A leucine, the second of an adjacent pair in a hydrophobic loop, lay at the centre of the site on the target, a DUF2846 domain-containing protein from Burkholderiales. The design was a 93-residue helical minibinder. All structures and binding outcomes here were computed rather than measured.

Target sequence: MKKLFRALLISAGAALVATGCASGPQYKDVASAIPTLAADHGRIYFFRSSNFGGAAIQPEIKLNDKVVGRSVPGGFFFIDEMPGEYTVSTSTEVKRNIKFMLHAGDTKYVRTSVSMGLLVGRVTPTLDDPETAPQEVEQLTYTGTPISPAAK

Starting binder: HHHISPEEAAAFGEMMKQVAQRQAEAADEGDGELSIEQLVEVMLEKLEENGLSFEGWAEYAKVDPYLRAKLNKPKFQEFLRLLRQKWEEAQAQ

The two are predicted to dock like this:
């Protein structure tokens, strides 16, 4: 009864699917494939709570004016970048952006949050607390580009 | 069956991205929220710019997940009445 045993293991993840969360592998299923951060790079996580409010509003996220992904409810992704100054914005919010310095070995956590408007919502980036954000990211679904199998 | 074609729905979807961009750019005060009257002005501008009608947009609102969830809300109903009124005034020009 391999299907029943596999279904039992998947049913913990299936509860997330039943709620209409972001589709893709959960953090726990991709964690071992996340590359070790290169010594001369920093890492920037982008994430959004699984809160249903404004779920249809999934704007592009820009890093130094270049699109790097989308803000998806319950989703996360990450980008490794050279040290330097970075600005994060979304296509729905140009005034409330954030700026930060990324140093080699740094890991930054950028939360995107929805405020609901009458006709459209706004998705605003904030730099989150590195002591608590990892625990929230560990509950989320990976929405980034597929991890290259050539890495191993 | 709904009355809006997939091509019309896509056109309204693109227009609503322009509305969202205008709201983000024009929000200089408070929480960055435009008033109902300001939103009506933006909507009229974008309908004209895109060659779209209020009647078409009203059908789009019935199928768009974000707008559809608001159809029975009093503030949205007030917005619809004002938008319709201003649209009709502009057409009677």
């Amino acid at each position: 009864m391999k299907k029943l045993f596999r279904a039992l293991l998947i049913s913990a993840g299936a509860a997330l699917v039943a709620t209409g969360c972001a589709s893709g592998p959960q953090y726990k299923d991709v964690a071992s494939a996340i590359p070790t951060l290169a010594a001369d790079h920093g890492r920037i996580y982008f994430f959004r709570s699984s809160n249903f409010g404004g779920a249809a509003i999934q704007p592009e996220i820009k890093l130094n004016d270049k699109v790097v992904g989308r803000s998806v409810p319950g989703g996360f992704f990450f980008i490794d970048e050279m040290p330097g100054e970075y600005t994060v914005s979304t296509s729905t919010e140009v005034k409330r952006n954030i700026k930060f310095m990324l140093h080699a070995g740094d890991t930054k956590y950028v939360r995107t949050s929805v405020s609901m408007g009458l006709l459209v919502g706004r998705v605003t980036p904030t730099l989150d607390d590195p002591e608590t954000a990892p625990q929230e990211v560990e509950q989320l679904t990976y929405t980034g580009t597929p991890i290259s199998p050539a890495a191993k | 069956h709904h009355h809006i074609s997939p091509e019309e729905a896509a056109a309204f979807g693109e227009m609503m991205k322009q509305v969202a961009q205008r709201q983000a750019e024009a929000a200089d005060e408070g929480d960055g929220e435009l008033s109902i009257e300001q939103l009506v002005e933006v909507m009229l501008e974008k309908l004209e710019e895109n060659g779209l009608s209020f009647e078409g947009w009203a059908e789009y609102a019935k199928v768009d997940p974000y707008l559809r969830a608001k159809l029975n809300k009093p503030k949205f109903q007030e917005f619809l009445r004002l938008l319709r009124q201003k649209w009709e005034e502009a057409q009677a020009q």

Initially, binder Met16, Leu39, Met43, Trp57, Tyr66, Leu67, Phe76 and Phe79 surrounded that leucine, target Leu119, and several also met its neighbour Leu118. The binder's first helix touched target Val120 and Val94, and its Asp28 formed a salt bridge with target Lys95.

## Trial 1

According to the prediction, the variant with glutamate 33 to lysine and phenylalanine 79 to aspartate bound worse than the starting design. It could not be placed confidently. In binder helix 5, Phe79 had covered target Leu118 and Leu119, which probably make poor neighbours for a carboxylate.

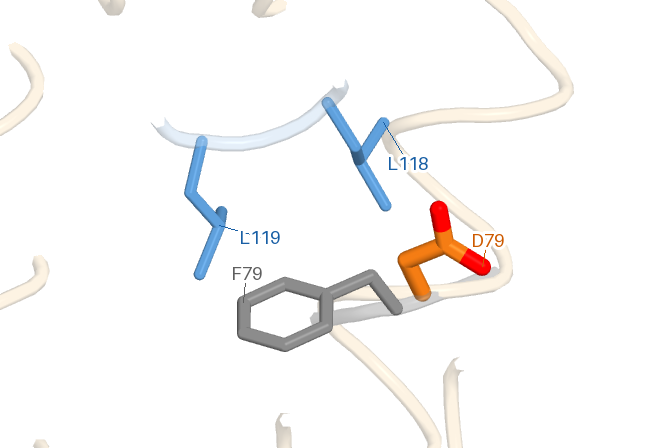
Phenylalanine 79 to aspartate, overlaid on the earlier pose, with the old side chain gray, the new orange, and target Leu118 and Leu119 blue. The close-ups each come from a single predicted structure, whose polar contacts are dashed; the text goes by what most predictions agree on, which may be fewer bonds.

## Trial 2

With alanine 20 to leucine, glutamine 21 to methionine and phenylalanine 79 to isoleucine, predicted binding came out weaker than for the starting design. No reliable complex emerged. Binder Ala20, in helix 1, had rested against target Val120, where leucine may have been too bulky.

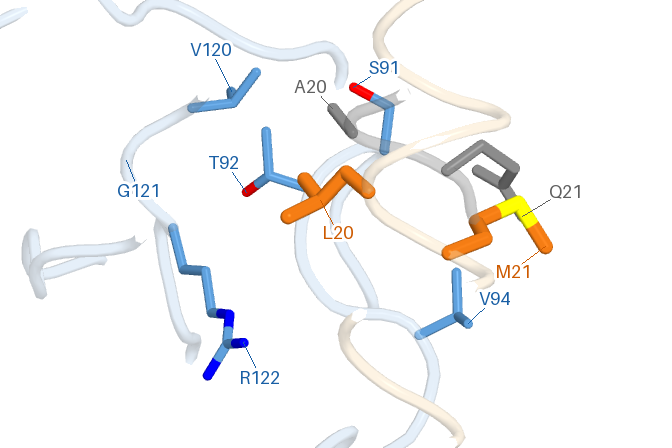
Alanine 20 to leucine and glutamine 21 to methionine, with target Val94 and Val120.

## Trial 3

Modelling suggested that, on changing glutamine 23 to arginine and glutamate 33 to asparagine, the binder lost affinity. Both original residues had grazed target Arg122, so the added positive charge may have been repelled, although the variant's placement was uncertain.

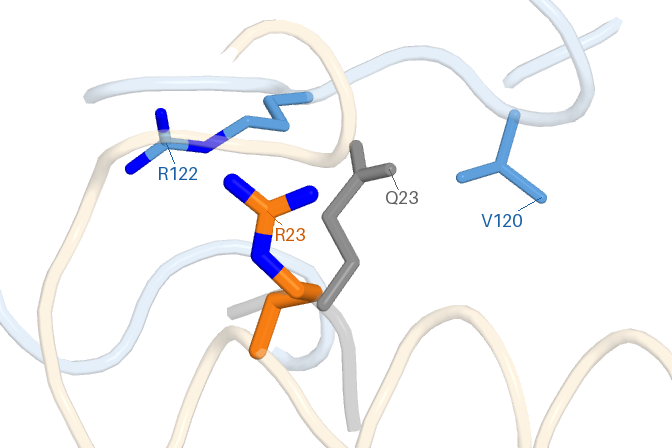
Glutamine 23 to arginine, overlaid on the earlier pose, with target Val120 and Arg122.

## Trial 4

The variant with glutamine 23 to glutamate, lysine 75 to valine and phenylalanine 79 to methionine was predicted to bind worse than the starting design. Both replaced helix 5 residues had contacted target Leu118. That packing may have suffered, but no dependable structure showed it.

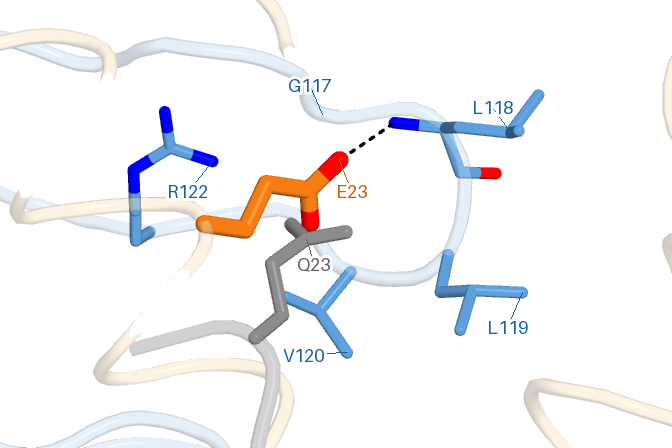
Glutamine 23 to glutamate, with target Val120 and Arg122.

## Trial 5

With leucine 39 to tyrosine and lysine 75 to glutamate, computed binding came out far stronger than for the starting design, and both edits were carried forward. In binder helix 2, Tyr39 kept the contacts with target Leu118 and Leu119, added packing against target Glu93, and hydrogen bonded to Glu93 and Arg122. A ring tipped with a hydroxyl plausibly suited this border between nonpolar and charged surface. Binder position 75 still touched target Leu118. The binder also shifted, and helix 1 gained contacts with target Thr92, Glu93 and Val94.

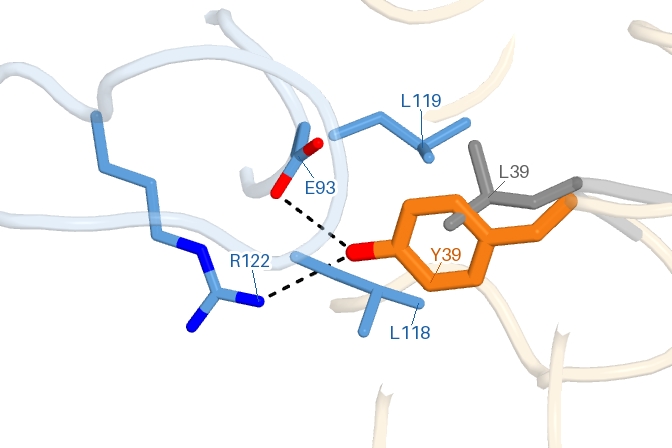
Leucine 39 to tyrosine, the old binder overlaid on the new pose, with target Glu93, Leu118, Leu119 and Arg122.

## Trial 6

Modelling suggested that, on changing glutamine 23 to leucine, lysine 70 to glutamine and phenylalanine 76 to tyrosine, the binder gained affinity. This became the best design so far. Binder Leu23 stayed against target Glu93 and reached Leu119, perhaps burying it more fully. In helix 4, Gln70 preserved the hydrogen bond to the target Gly117 backbone without lysine's packing, while Tyr76 in helix 5 touched only Leu118 of the target pair. Binder Tyr39 lost its bond to target Arg122, which therefore seemed dispensable.

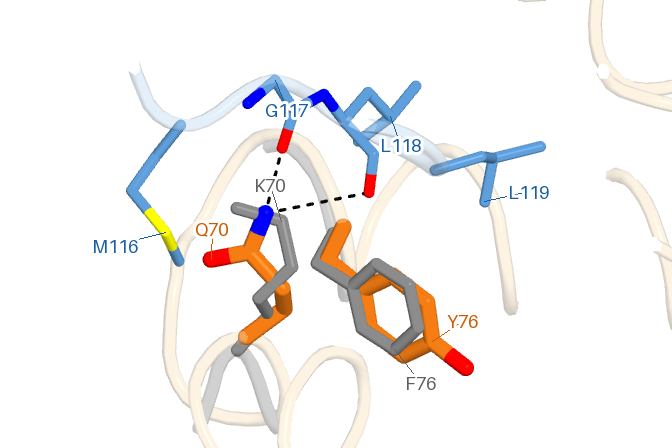
Lysine 70 to glutamine and phenylalanine 76 to tyrosine, the old binder overlaid on the new pose, with target Met116 through Leu119.

## Trial 7

According to the prediction, the variant with alanine 27 to asparagine, tyrosine 39 to histidine and tyrosine 60 to phenylalanine bound far worse than the best design so far. Binder His39 kept tyrosine's partners, Asn27 added hydrogen bonds, and position 60 stayed off the interface. The cost may have come from a shift that separated binder Leu23 from target Leu119 and broke the backbone bond between binder Ala24 and target Thr92.

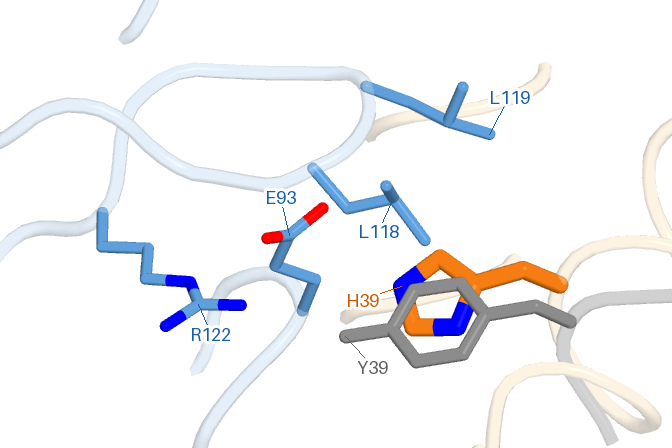
Tyrosine 39 to histidine, with target Glu93, Leu118 and Leu119.

## Trial 8

With lysine 17 to arginine, aspartate 28 to histidine and glutamine 70 to histidine, predicted binding came out much weaker. Binder Asp28 had paired with target Lys62 and Lys95 and hydrogen bonded to Ser91, whereas the largely neutral histidine scarcely reached them. This was the likeliest cause, since binder His70 retained its bond and position 17 was peripheral.

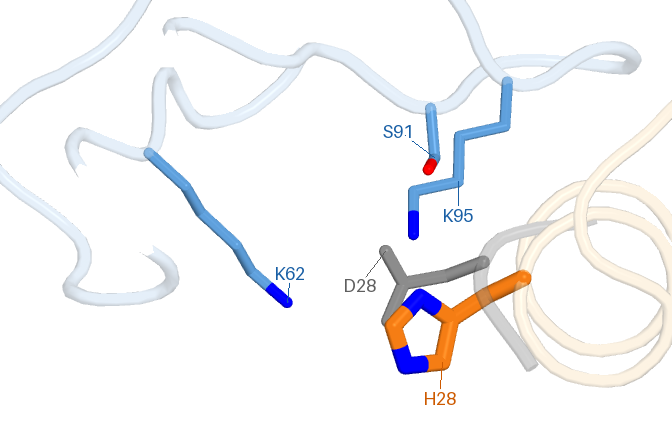
Aspartate 28 to histidine, with target Lys62, Ser91 and Lys95.

## Trial 9

Modelling suggested that changing alanine 10 to glutamine, tyrosine 39 to tryptophan and proline 65 to glutamate cost affinity. Binder Trp39 kept the packing but lost the hydrogen bond to target Glu93, and the pose moved. Binder positions 10 and 65 made no lasting contact, so the missing hydroxyl was a plausible explanation.

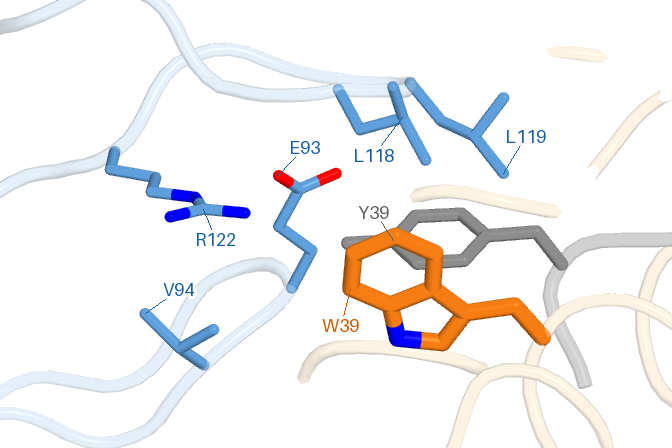
Tyrosine 39 to tryptophan, with target Glu93, Leu118 and Leu119.

## Trial 10

The variant with alanine 20 to tryptophan and aspartate 31 to tyrosine was predicted to bind far worse. Binder Trp20 reached target Ile57 as well as Val120, but the binder loop lost its salt bridge from Asp31 to target Lys95. That loss, or crowding by tryptophan, may have outweighed the extra packing.

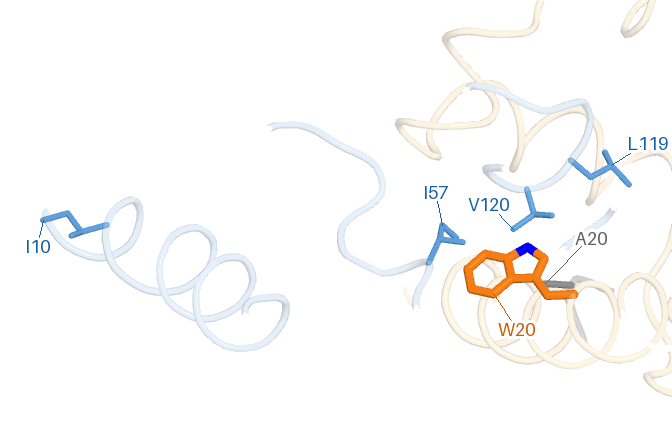
Alanine 20 to tryptophan, with target Ile57 and Val120.

## Trial 11

With alanine 20 to valine, glutamine 70 to arginine and glutamate 75 to arginine, computed binding came out weaker. Binder Val20 and Arg70 maintained the earlier contacts, but Arg75 only brushed target Leu118, and binder Met43 left target Leu119. The leucine pair was perhaps less well enclosed.

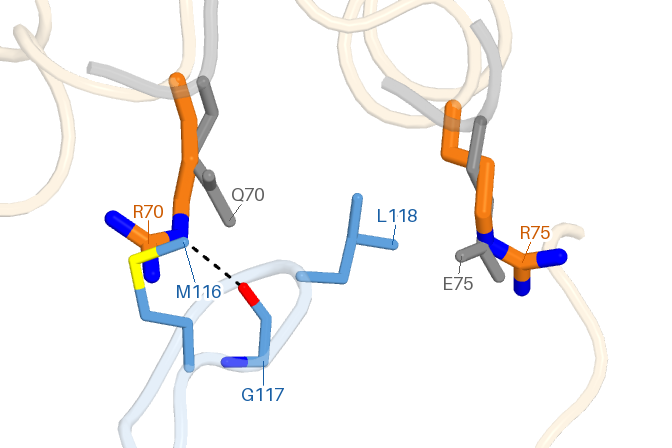
Glutamine 70 to arginine and glutamate 75 to arginine, with target Met116, Gly117 and Leu118.

## Trial 12

Modelling suggested that, on changing glutamate 14 to arginine and aspartate 64 to leucine, the binder roughly retained its affinity. The edits were not kept. Binder Glu14 in helix 1 had only skimmed target Arg6, and loop residue Asp64 target Ser11 and Ala12, so losing these contacts apparently mattered little.

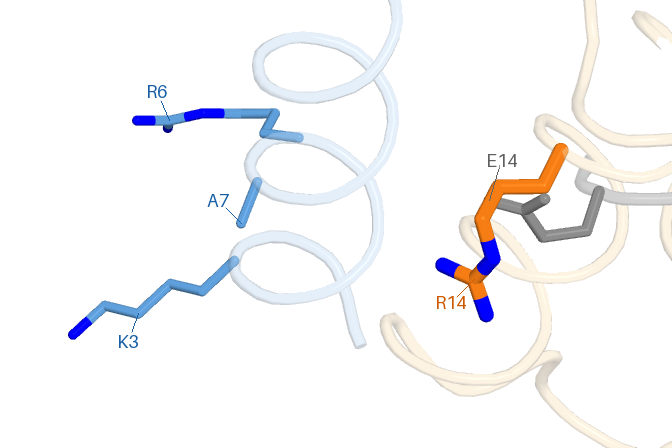
Glutamate 14 to arginine, with target Lys3, Arg6 and Ala7.

## Trial 13

According to the prediction, the variant with tyrosine 39 to serine, lysine 73 to leucine and glutamate 75 to tyrosine bound far worse. Binder Ser39 lost target Glu93 and Leu119, presumably being too short to replace the ring despite its hydroxyl. The other edited positions kept their contacts, but the binder shifted and its Tyr76 left target Leu118.

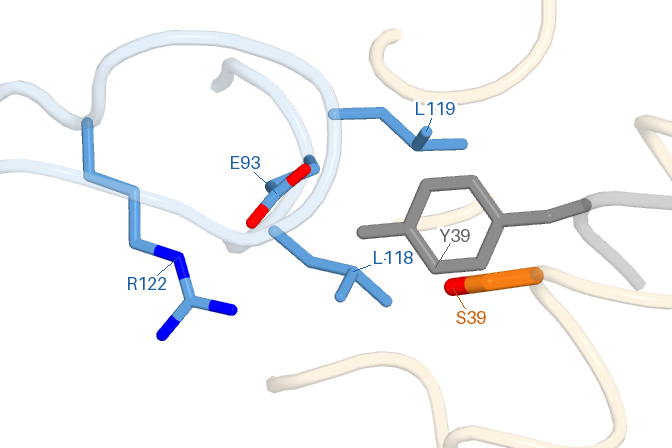
Tyrosine 39 to serine, with target Glu93, Leu118 and Leu119.

## Trial 14

With leucine 23 to tyrosine and aspartate 64 to tyrosine, predicted binding came out about equal to that of the best design so far, which was retained. Binder Tyr23 met target Glu93 and Leu119 as leucine had, suggesting that either supplied enough nonpolar surface. Binder Tyr64 made no persistent contact.

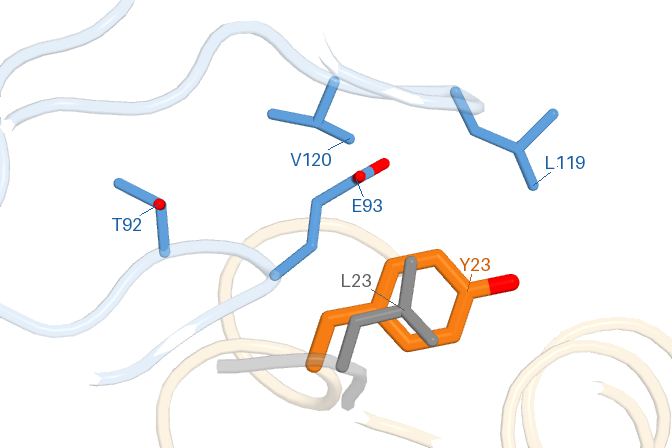
Leucine 23 to tyrosine, with target Glu93 and Leu119.

## Trial 15

Modelling suggested that, on changing glycine 13 to valine, alanine 27 to leucine and aspartate 28 to serine, the binder lost much affinity. Its position could not be established. In helix 1, serine removed the charge facing target Lys62 and Lys95, and leucine may have crowded target Val94.

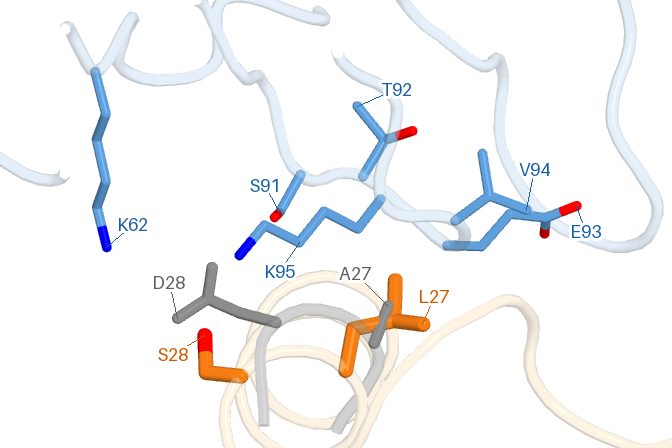
Alanine 27 to leucine and aspartate 28 to serine, overlaid on the earlier pose, with target Lys62, Val94 and Lys95.

## Trial 16

The variant with alanine 27 to threonine, tyrosine 66 to aspartate and glutamine 70 to phenylalanine was predicted to bind far worse. In helix 4, binder Tyr66 had lain along the target loop, bonding to its backbone at Gly117 and Val120. Aspartate held none of these contacts, and binder Phe70 could not hydrogen bond to target Gly117. These losses probably contributed, alongside a shift that broke the salt bridges to target Lys95.

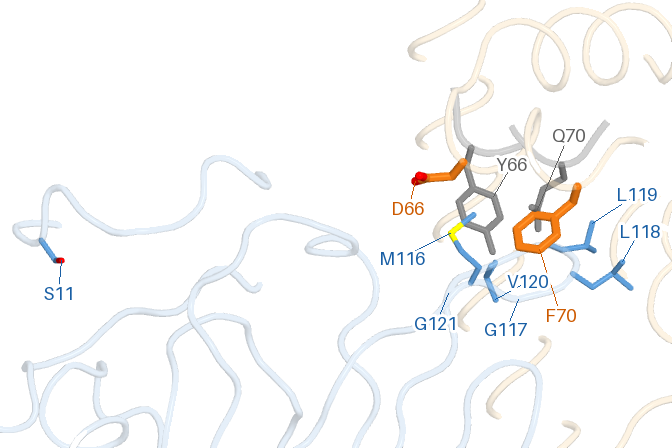
Tyrosine 66 to aspartate and glutamine 70 to phenylalanine, with target Met116 through Gly121.

## Trial 17

With leucine 23 to glutamate, tyrosine 39 to phenylalanine and tyrosine 66 to tryptophan, computed binding came out much weaker. No trustworthy pose was found. Target Glu93 would have lost a hydrogen-bond donor and gained a like-charged neighbour, and tryptophan may have fitted the target loop poorly.

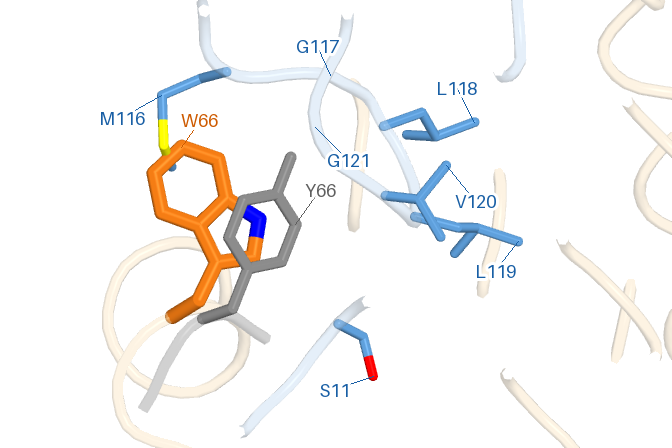
Tyrosine 66 to tryptophan, overlaid on the earlier pose, with target Met116 through Gly121.

## Trial 18

Modelling suggested that changing alanine 10 to proline, glutamate 33 to glutamine and glutamine 70 to valine lowered affinity. The binder loop lost salt bridges to target Arg96 and Lys95, and binder Val70 traded the bond to target Gly117 for contact with Met116. Proline may also have disturbed helix 1.

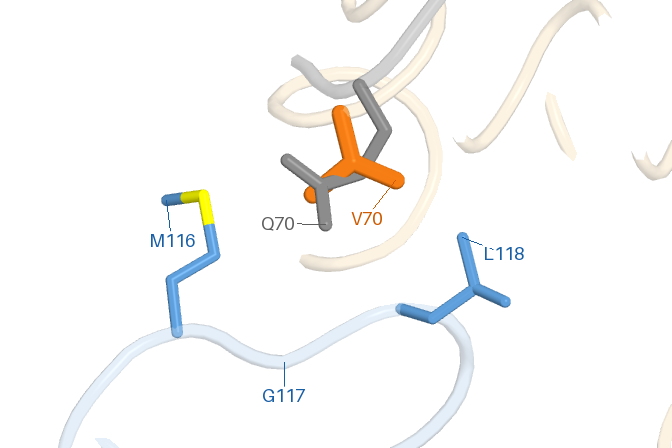
Glutamine 70 to valine, with target Met116, Gly117 and Leu118.

## The final design

The best design overall came from trial 6 and was predicted, with a confidently modelled interface, to bind far better than the start. It combined glutamine 23 to leucine, leucine 39 to tyrosine, lysine 70 to glutamine, lysine 75 to glutamate and phenylalanine 76 to tyrosine.

Final binder: HHHISPEEAAAFGEMMKQVAQRLAEAADEGDGELSIEQYVEVMLEKLEENGLSFEGWAEYAKVDPYLRAQLNKPEYQEFLRLLRQKWEEAQAQ

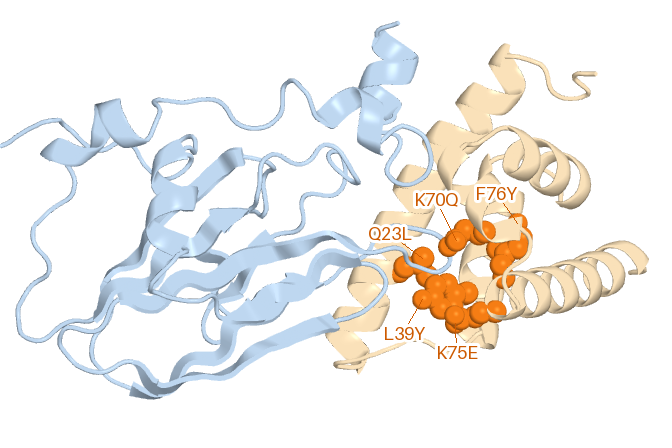
The final complex, with the target pale blue, the binder pale orange and the changed side chains as orange spheres.

Because edits always came in groups, individual preferences remained inferences. The predictions favored enclosing target Leu118 and Leu119 with nonpolar or aromatic side chains: binder Met43, Leu67, Tyr76, Phe79, and leucine or tyrosine at 23. They also favored hydrogen-bond donors beside this pocket, with binder Tyr39 reaching target Glu93 and binder Tyr66 and Gln70 holding the target loop's backbone. Acidic binder residues at 28, 31 and 33 complemented target Lys62, Lys95 and Arg96. Designs fared worse in the predictions when they removed those acids, enlarged binder Ala20 or Ala27, put a charge at 23, or replaced Tyr39, Tyr66, Gln70 or Phe79.